# An antibody Fv against the transcriptional regulator MalT

The starting design is an antibody Fv modelled with both its heavy chain (HC) and light chain (LC) resting on a largely helical piece of MalT from Enterobacteriaceae. Structures and outcomes alike are computed predictions, with nothing measured at the bench.

Target: MDEVLDNVDARTRNFLLKSSLLRSMNDALIVRVTGEENGQMQLEEIERRGLFLQRMDDSGEWFRYHPLFGSFLRQRCQWELAVELPEIHRAAAESWMAQGFPSEAIHHALAAGDAKMLRDILLNHASGHV

Starting design: VH: QVQLKQSGPGLVQPGGSLSITCTVSGFSLTDNNQHWVRQSPGKGLEWLGVIRYNGRLKYNTPFTSRLSINKDNSKSQVFFKMNSLQSNDTAIYYCARLRIKIGDPYWYWGQGTLVTVSA VL: DIQMTQSPVILSVSPGERVSFSCRASQSGVALLHWYQQRTNGSPRLLIKYAFLLDSGIPSRFSGSGSGTDFTLSINSVESEDIADYYCQQRHRYIYTFGAGTKLELK

Folding the sequences together gives this model.
Amino acid sequence: MDEVLDNVDARTRNFLLKSSLLRSMNDALIVRVTGEENGQMQLEEIERRGLFLQRMDDSGEWFRYHPLFGSFLRQRCQWELAVELPEIHRAAAESWMAQGFPSEAIHHALAAGDAKMLRDILLNHASGHV
Amino acid sequence: QVQLKQSGPGLVQPGGSLSITCTVSGFSLTDNNQHWVRQSPGKGLEWLGVIRYNGRLKYNTPFTSRLSINKDNSKSQVFFKMNSLQSNDTAIYYCARLRIKIGDPYWYWGQGTLVTVSA
Amino acid sequence: DIQMTQSPVILSVSPGERVSFSCRASQSGVALLHWYQQRTNGSPRLLIKYAFLLDSGIPSRFSGSGSGTDFTLSINSVESEDIADYYCQQRHRYIYTFGAGTKLELK
Repeated sequence: MDEVLDNVDARTRNFLLKSSLLRSMNDALIVRVTGEENGQMQLEEIERRGLFLQRMDDSGEWFRYHPLFGSFLRQRCQWELAVELPEIHRAAAESWMAQGFPSEAIHHALAAGDAKMLRDILLNHASGHV
Repeated sequence: QVQLKQSGPGLVQPGGSLSITCTVSGFSLTDNNQHWVRQSPGKGLEWLGVIRYNGRLKYNTPFTSRLSINKDNSKSQVFFKMNSLQSNDTAIYYCARLRIKIGDPYWYWGQGTLVTVSA
Repeated sequence: DIQMTQSPVILSVSPGERVSFSCRASQSGVALLHWYQQRTNGSPRLLIKYAFLLDSGIPSRFSGSGSGTDFTLSINSVESEDIADYYCQQRHRYIYTFGAGTKLELK
């Protein structure tokens, strides 16, 4: 697995590490979390290169990493991008909320350690439950 | 110092062609996408297309048949061409860069090129 | 392609009034929706990102809401500096689409 990361350019490496924080991903999540304007095009390229990315649906909108590779990438992300992690998780939480997935957003708000964001998500989610 | 400088205004006859050169500085075309957007009184802002850092193109569907975007990375220049202009193509044409940083979708705009299509 | 319809075309209000701008998508799945302000002779300025997040430095009188197909920008107390055109913008499947804009003017 280190060989896979060592054989990609720095831009692709950064993309793999940041996107690994998402349990599943689509165009909007990738654009928000990685800053790759090309979004889903980058996911399709990763899949074509055989970098252990799988489509989750027939429409081709949702992707996930193979569980073992995803775990490896997350470990490397935590060590290499430690300073950026809270901001990346906040971005993920915001994108998940914008798409109507509060459970995923809560996970990332907790990972970011952002009590204000977590409170705001919970208040908005609770209001929608009534 | 992100700057996008466009070639000057144009007067185009109906059925004619438009060519605009956008020269960029403060960023590299090998690392950034370059967008084109126009603005007209009746339609507001319209996204026309993008040439990506790797040279791949995407055009807005209505313009696919008459739009051509190219670039020269070494000269930091992007070339916009549109054919078969009609009066409703009168607009200010912008080259633009979208910077997406986590949380911050900011557009950087060229100064615009006024294009008038008149009989 | 997703089209964005903004309404109304013009909003005429008195200072201090609450105003709302509507942006409607032709189909669901809009997740990258942003609101921009453009003053006369100015470039578009980001106001609201991702439907509801206030950009840094934007006054708290601005807010955004909505999801799916219906999105709203609101100003809870209009000030004279808010006279501008307002655009929503989305990205879906490699396509960027702006609404045609709503002009805010004071009576």

Numbering is sequential along each chain, and residues without HC or LC belong to the target.

The Fv surrounds a target loop bearing Glu37, which hydrogen-bonds to HC Asn33, HC His35 and LC Tyr96. On one side, LC Leu32 covers Ala28 and Val31, while LC Arg91 forms a salt bridge with Asp27. On the other, CDR-H2 and LC Tyr94 meet Met41. Each mutant is built on the running best and compared with it, and only improvements carry forward.

## CDR-H3 and the light-chain face

HC I102F leaves predicted binding about the same. The isoleucine lies against Glu87, Ile88 and Ala91, whereas the phenylalanine only grazes Arg32 and Glu87. That packing at the tip of CDR-H3 appears to contribute little.

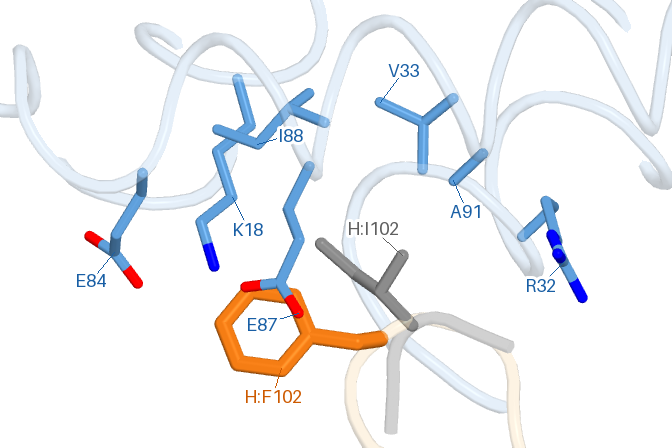
HC I102F, with the old side chain gray, the new one orange, and target residues including Arg32, Glu87, Ile88 and Ala91 blue. Here and below, any dashes link polar atoms that lie close in one sampled model; the description keeps to bonds found in a majority of the models.

Together, LC L32F, F52S, L53T and R91T are predicted to weaken binding greatly. The original residues touch Ala28, Val31, Met97 and Glu94 and supply the salt bridge to Asp27. The mutant cannot be placed reliably on the target. Losing the charge pair is a plausible cause, but no mutation can be blamed individually.

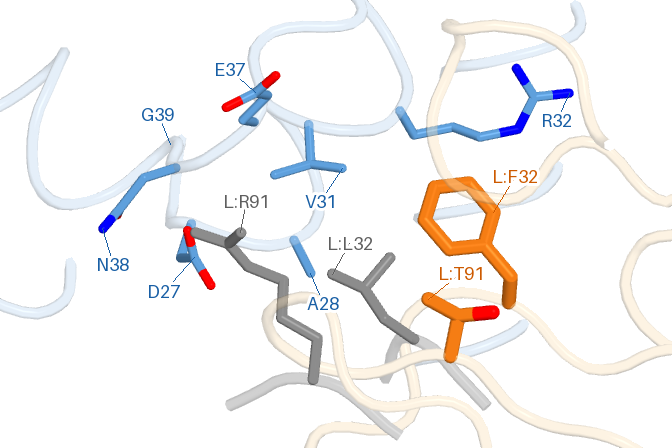
LC L32F and R91T, with target Asp27, Ala28, Val31 and Glu37.

HC L98N also brings a large drop in predicted binding. The leucine rests against Glu37, and with asparagine the Fv has no dependable docked position. A nonpolar wall beside the glutamate may help hold it among its hydrogen-bond partners, a job poorly suited to an amide.

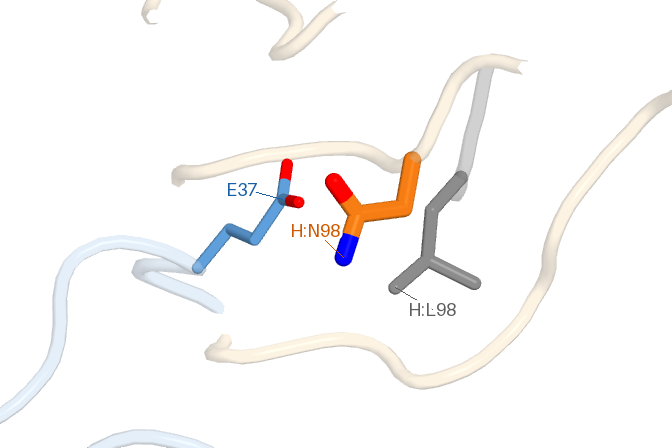
HC L98N beside target Glu37, with the mutant laid onto the earlier design's pose.

## Around the Glu37 loop and the Met41 helix

HC N54H is predicted to strengthen binding and becomes the running best. The asparagine has no consistent partner, while the larger imidazole reaches Glu45. Elsewhere, Asn38 trades its hydrogen bond with HC Asn33 for bonds to LC Arg91 and the backbone of LC Arg93, and HC Ile102 eases away from Ile88 and Ala91. The benefit may come partly from this resettling.

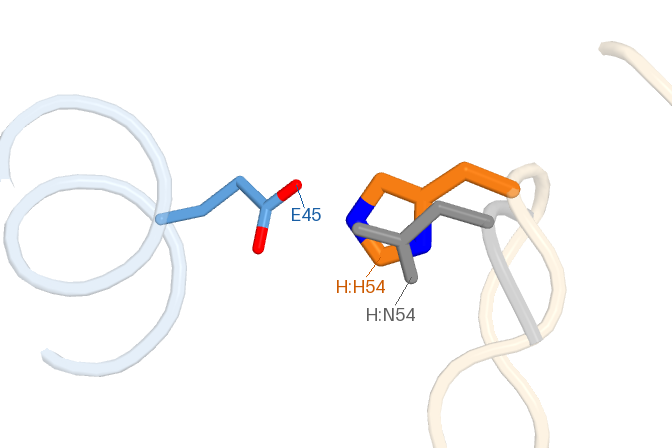
HC N54H beside target Glu45, with the old binder laid onto the new pose.

Combining HC N32Y with LC L32S, R91Q and R93D sharply weakens predicted binding. HC Asn32 only brushes Arg11, but the light-chain residues cover Ala28 and Val31, pair with Asp27 and bond to Asn38. No trustworthy pose emerges for the mutant. Removing arginines and adding an aspartate probably suits this acidic surface badly, though the effects cannot be separated.

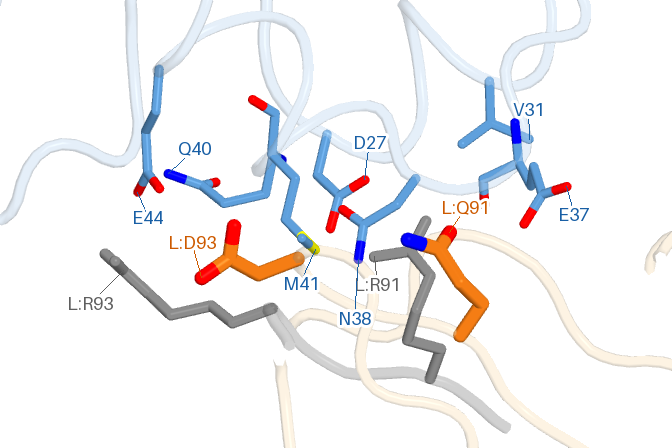
LC R93D and R91Q near target Asp27, Asn38 and Gln40, with the mutant laid onto the earlier design's pose.

With HC R99M, binding is predicted to weaken. Neither side chain holds a steady contact with the target in this comparison, so the contacts do not explain the loss.

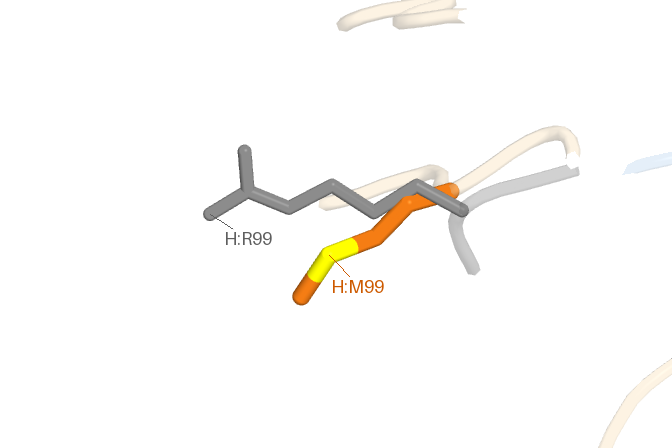
HC R99M, with no target residue close enough to be drawn.

## CDR-L3 and CDR-L1

LC R93W strengthens predicted binding and is kept. The backbone hydrogen bond to Asn38 and the contact with Gln40 both survive. The arginine's bond to the Ser59 backbone goes, and the indole instead spreads over Gly60 and Glu61. A flat ring plausibly fits well here because glycine leaves the loop's backbone exposed.

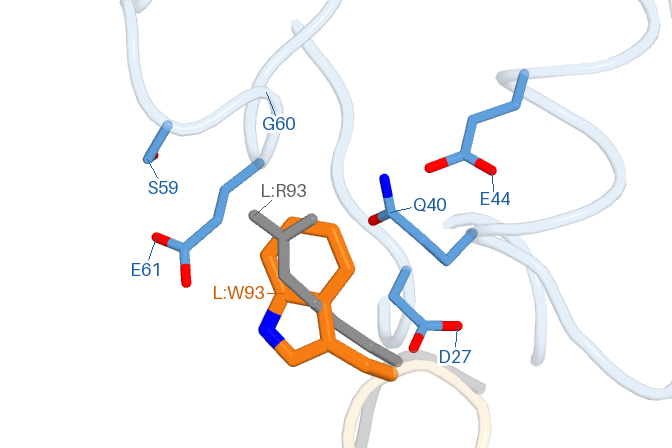
LC R93W with target Gln40, Ser59, Gly60 and Glu61.

Next door, LC Y94N is predicted to weaken binding severely. The tyrosine lies against Met41 and Glu44 and hydrogen-bonds to the latter. Asparagine bonds to Asn38 but gives up those contacts, and HC Lys58 also loses Met41. A small polar group seems a poor substitute for a ring that covers the methionine and carries a hydroxyl out to the glutamate.

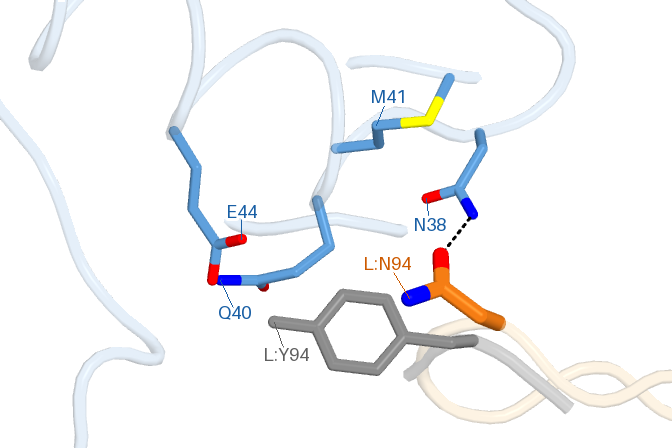
LC Y94N with target Asn38, Gln40, Met41 and Glu44.

Predicted binding weakens with LC V30L. Leucine reaches Ala28, where valine has no lasting contact, but Glu37 loses its hydrogen bond from LC Tyr96 and its packing against HC His35. Extra bulk at the edge may disturb the fit at the centre.

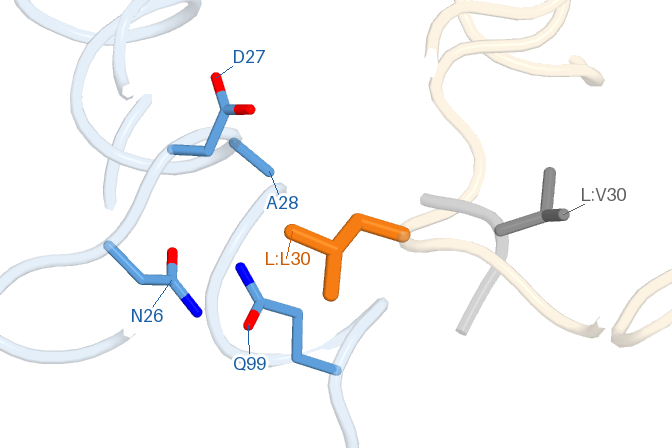
LC V30L with target Asn26, Asp27, Ala28 and Gln99.

## The heavy-chain loops over Gly35 to Gln42

As a group, HC R52T, I100L, K101Y and I102T are predicted to strengthen binding, and all carry forward. HC Thr52 keeps the arginine's contact with Met41 but drops its hydrogen bond to Gln42. HC Leu100 covers Gly35, Glu36 and Glu37 just as isoleucine does, while HC Tyr101 and HC Thr102 give up only glancing contacts. HC Arg56 moves from Arg48 onto Met41, perhaps using room freed by the threonine. None of this clearly accounts for the gain or singles out a mutation.

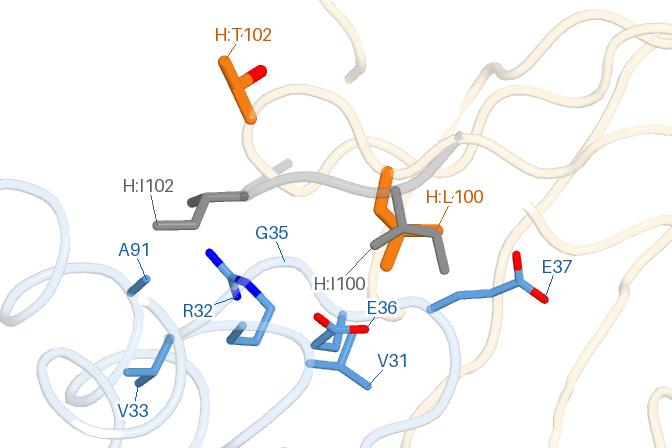
HC I100L and I102T with target Arg32, Gly35, Glu36 and Glu37.

HC L98H is predicted to weaken binding. Histidine still touches Glu37, but HC Leu100 comes away from Gly35 and Glu37, and new contacts, including HC Tyr101 against Arg11, do not make up the difference. Taken with the asparagine mutant, this suggests that the position prefers an aliphatic side chain to a polar one.

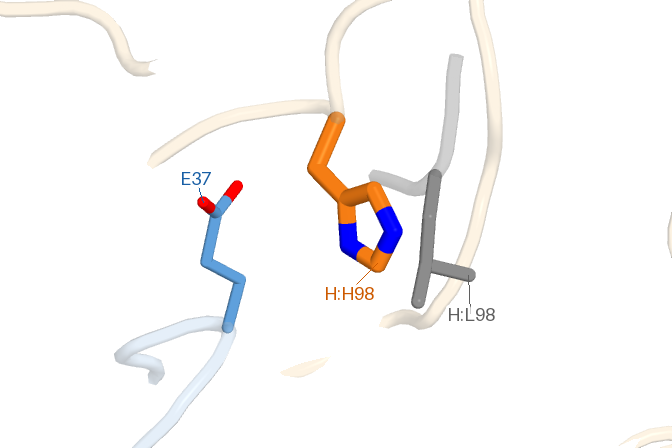
HC L98H beside target Glu37.

## The flanking helices

The mutant carrying HC D31E with LC Y50W, L53K and R91Y has weaker predicted binding. HC Glu31 retains the backbone bond to Arg11, and LC Trp50 stays on Val31 and Arg32. LC Lys53 gains a salt bridge to Glu94 but sits near the like charge of Arg32. LC Tyr91 replaces the Asp27 salt bridge with a hydrogen bond and no longer bonds to the Glu37 backbone, while LC Tyr96 also lets go of Glu37. These central losses may outweigh the gains, although no mutation is tested alone.

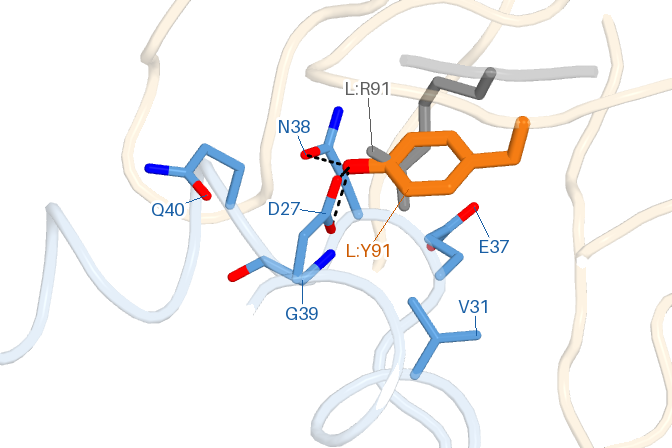
LC R91Y with target Asp27, Val31, Glu37, Asn38 and Gly39.

HC K58T is predicted to strengthen binding and joins the running best. The lysine leans on Met41, which threonine only skims, and across the interface LC Leu53 settles against Glu94. The local contacts offer no clear reason for the improvement.

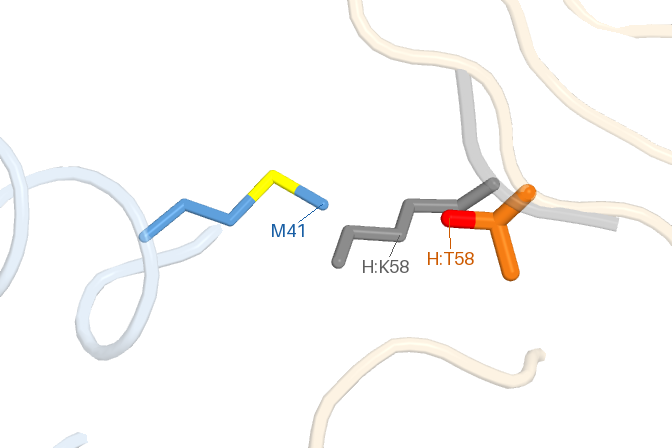
HC K58T beside target Met41.

For LC L32R, the prediction is much weaker binding. Arginine forms a salt bridge with Asp27 but abandons the leucine's packing on Ala28 and Val31, and LC Tyr50 loses Val31 as well. Since Asp27 already pairs with LC Arg91, another charge probably adds too little to pay for uncovering this hydrophobic patch.

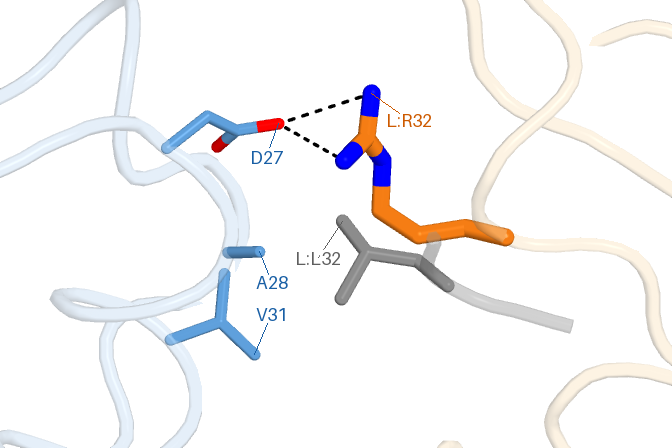
LC L32R with target Asp27, Ala28 and Val31.

HC D31P makes no appreciable difference to predicted binding, so the aspartate stays. The backbone hydrogen bond to Arg11 disappears, but HC Tyr53 switches its own bond from Gln42 to Arg11, which may compensate.

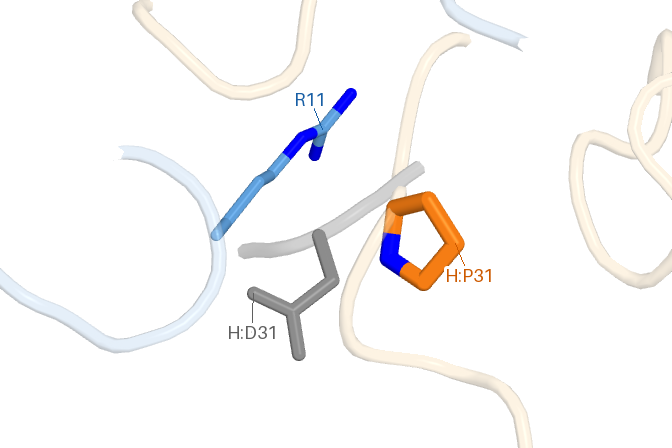
HC D31P beside target Arg11.

## The interface as a whole

The overall best design carries HC R52T, N54H, K58T, I100L, K101Y and I102T, together with LC R93W. It is predicted to bind far more strongly than the start, and its interface is modelled with confidence.

Final design: VH: QVQLKQSGPGLVQPGGSLSITCTVSGFSLTDNNQHWVRQSPGKGLEWLGVITYHGRLTYNTPFTSRLSINKDNSKSQVFFKMNSLQSNDTAIYYCARLRLYTGDPYWYWGQGTLVTVSA VL: DIQMTQSPVILSVSPGERVSFSCRASQSGVALLHWYQQRTNGSPRLLIKYAFLLDSGIPSRFSGSGSGTDFTLSINSVESEDIADYYCQQRHWYIYTFGAGTKLELK

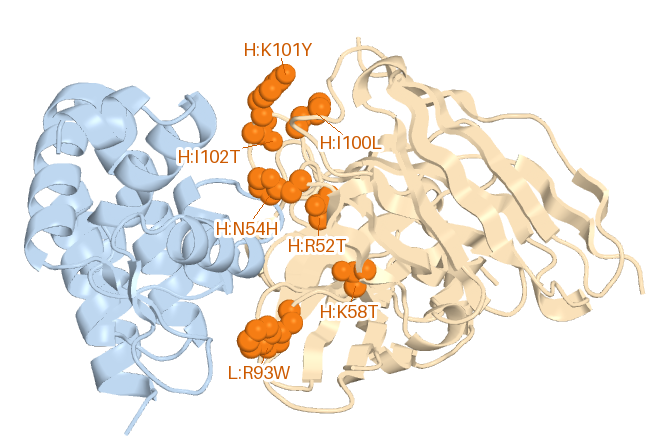
The whole final complex, with the target pale blue, the binder pale orange and side chains that differ from the start as orange spheres.

The predictions favor a binder that encloses Glu37 and Asn38. HC Asn33, HC His35 and LC Tyr96 supply hydrogen bonds to the glutamate, with aliphatic HC Leu98 and basic HC Arg99 against it in the final model. LC Arg91 links this loop to Asp27 and seems worth keeping, though it is only ever replaced alongside other mutations.

On the flanks, they favor nonpolar and aromatic cover: LC Leu32 on Ala28 and Val31, LC Tyr94 on Met41 and Glu44, and LC Trp93 across Gln40, Gly60 and Glu61. HC His54 and HC Thr58 are also preferred, although neither holds a firm contact in the final model, and HC positions 31 and 102 appear tolerant. The changes to avoid are polar replacements for HC Leu98 or LC Leu32, loss of the ring at LC Tyr94, and new peripheral contacts that come at the expense of the hydrogen bonds around Glu37.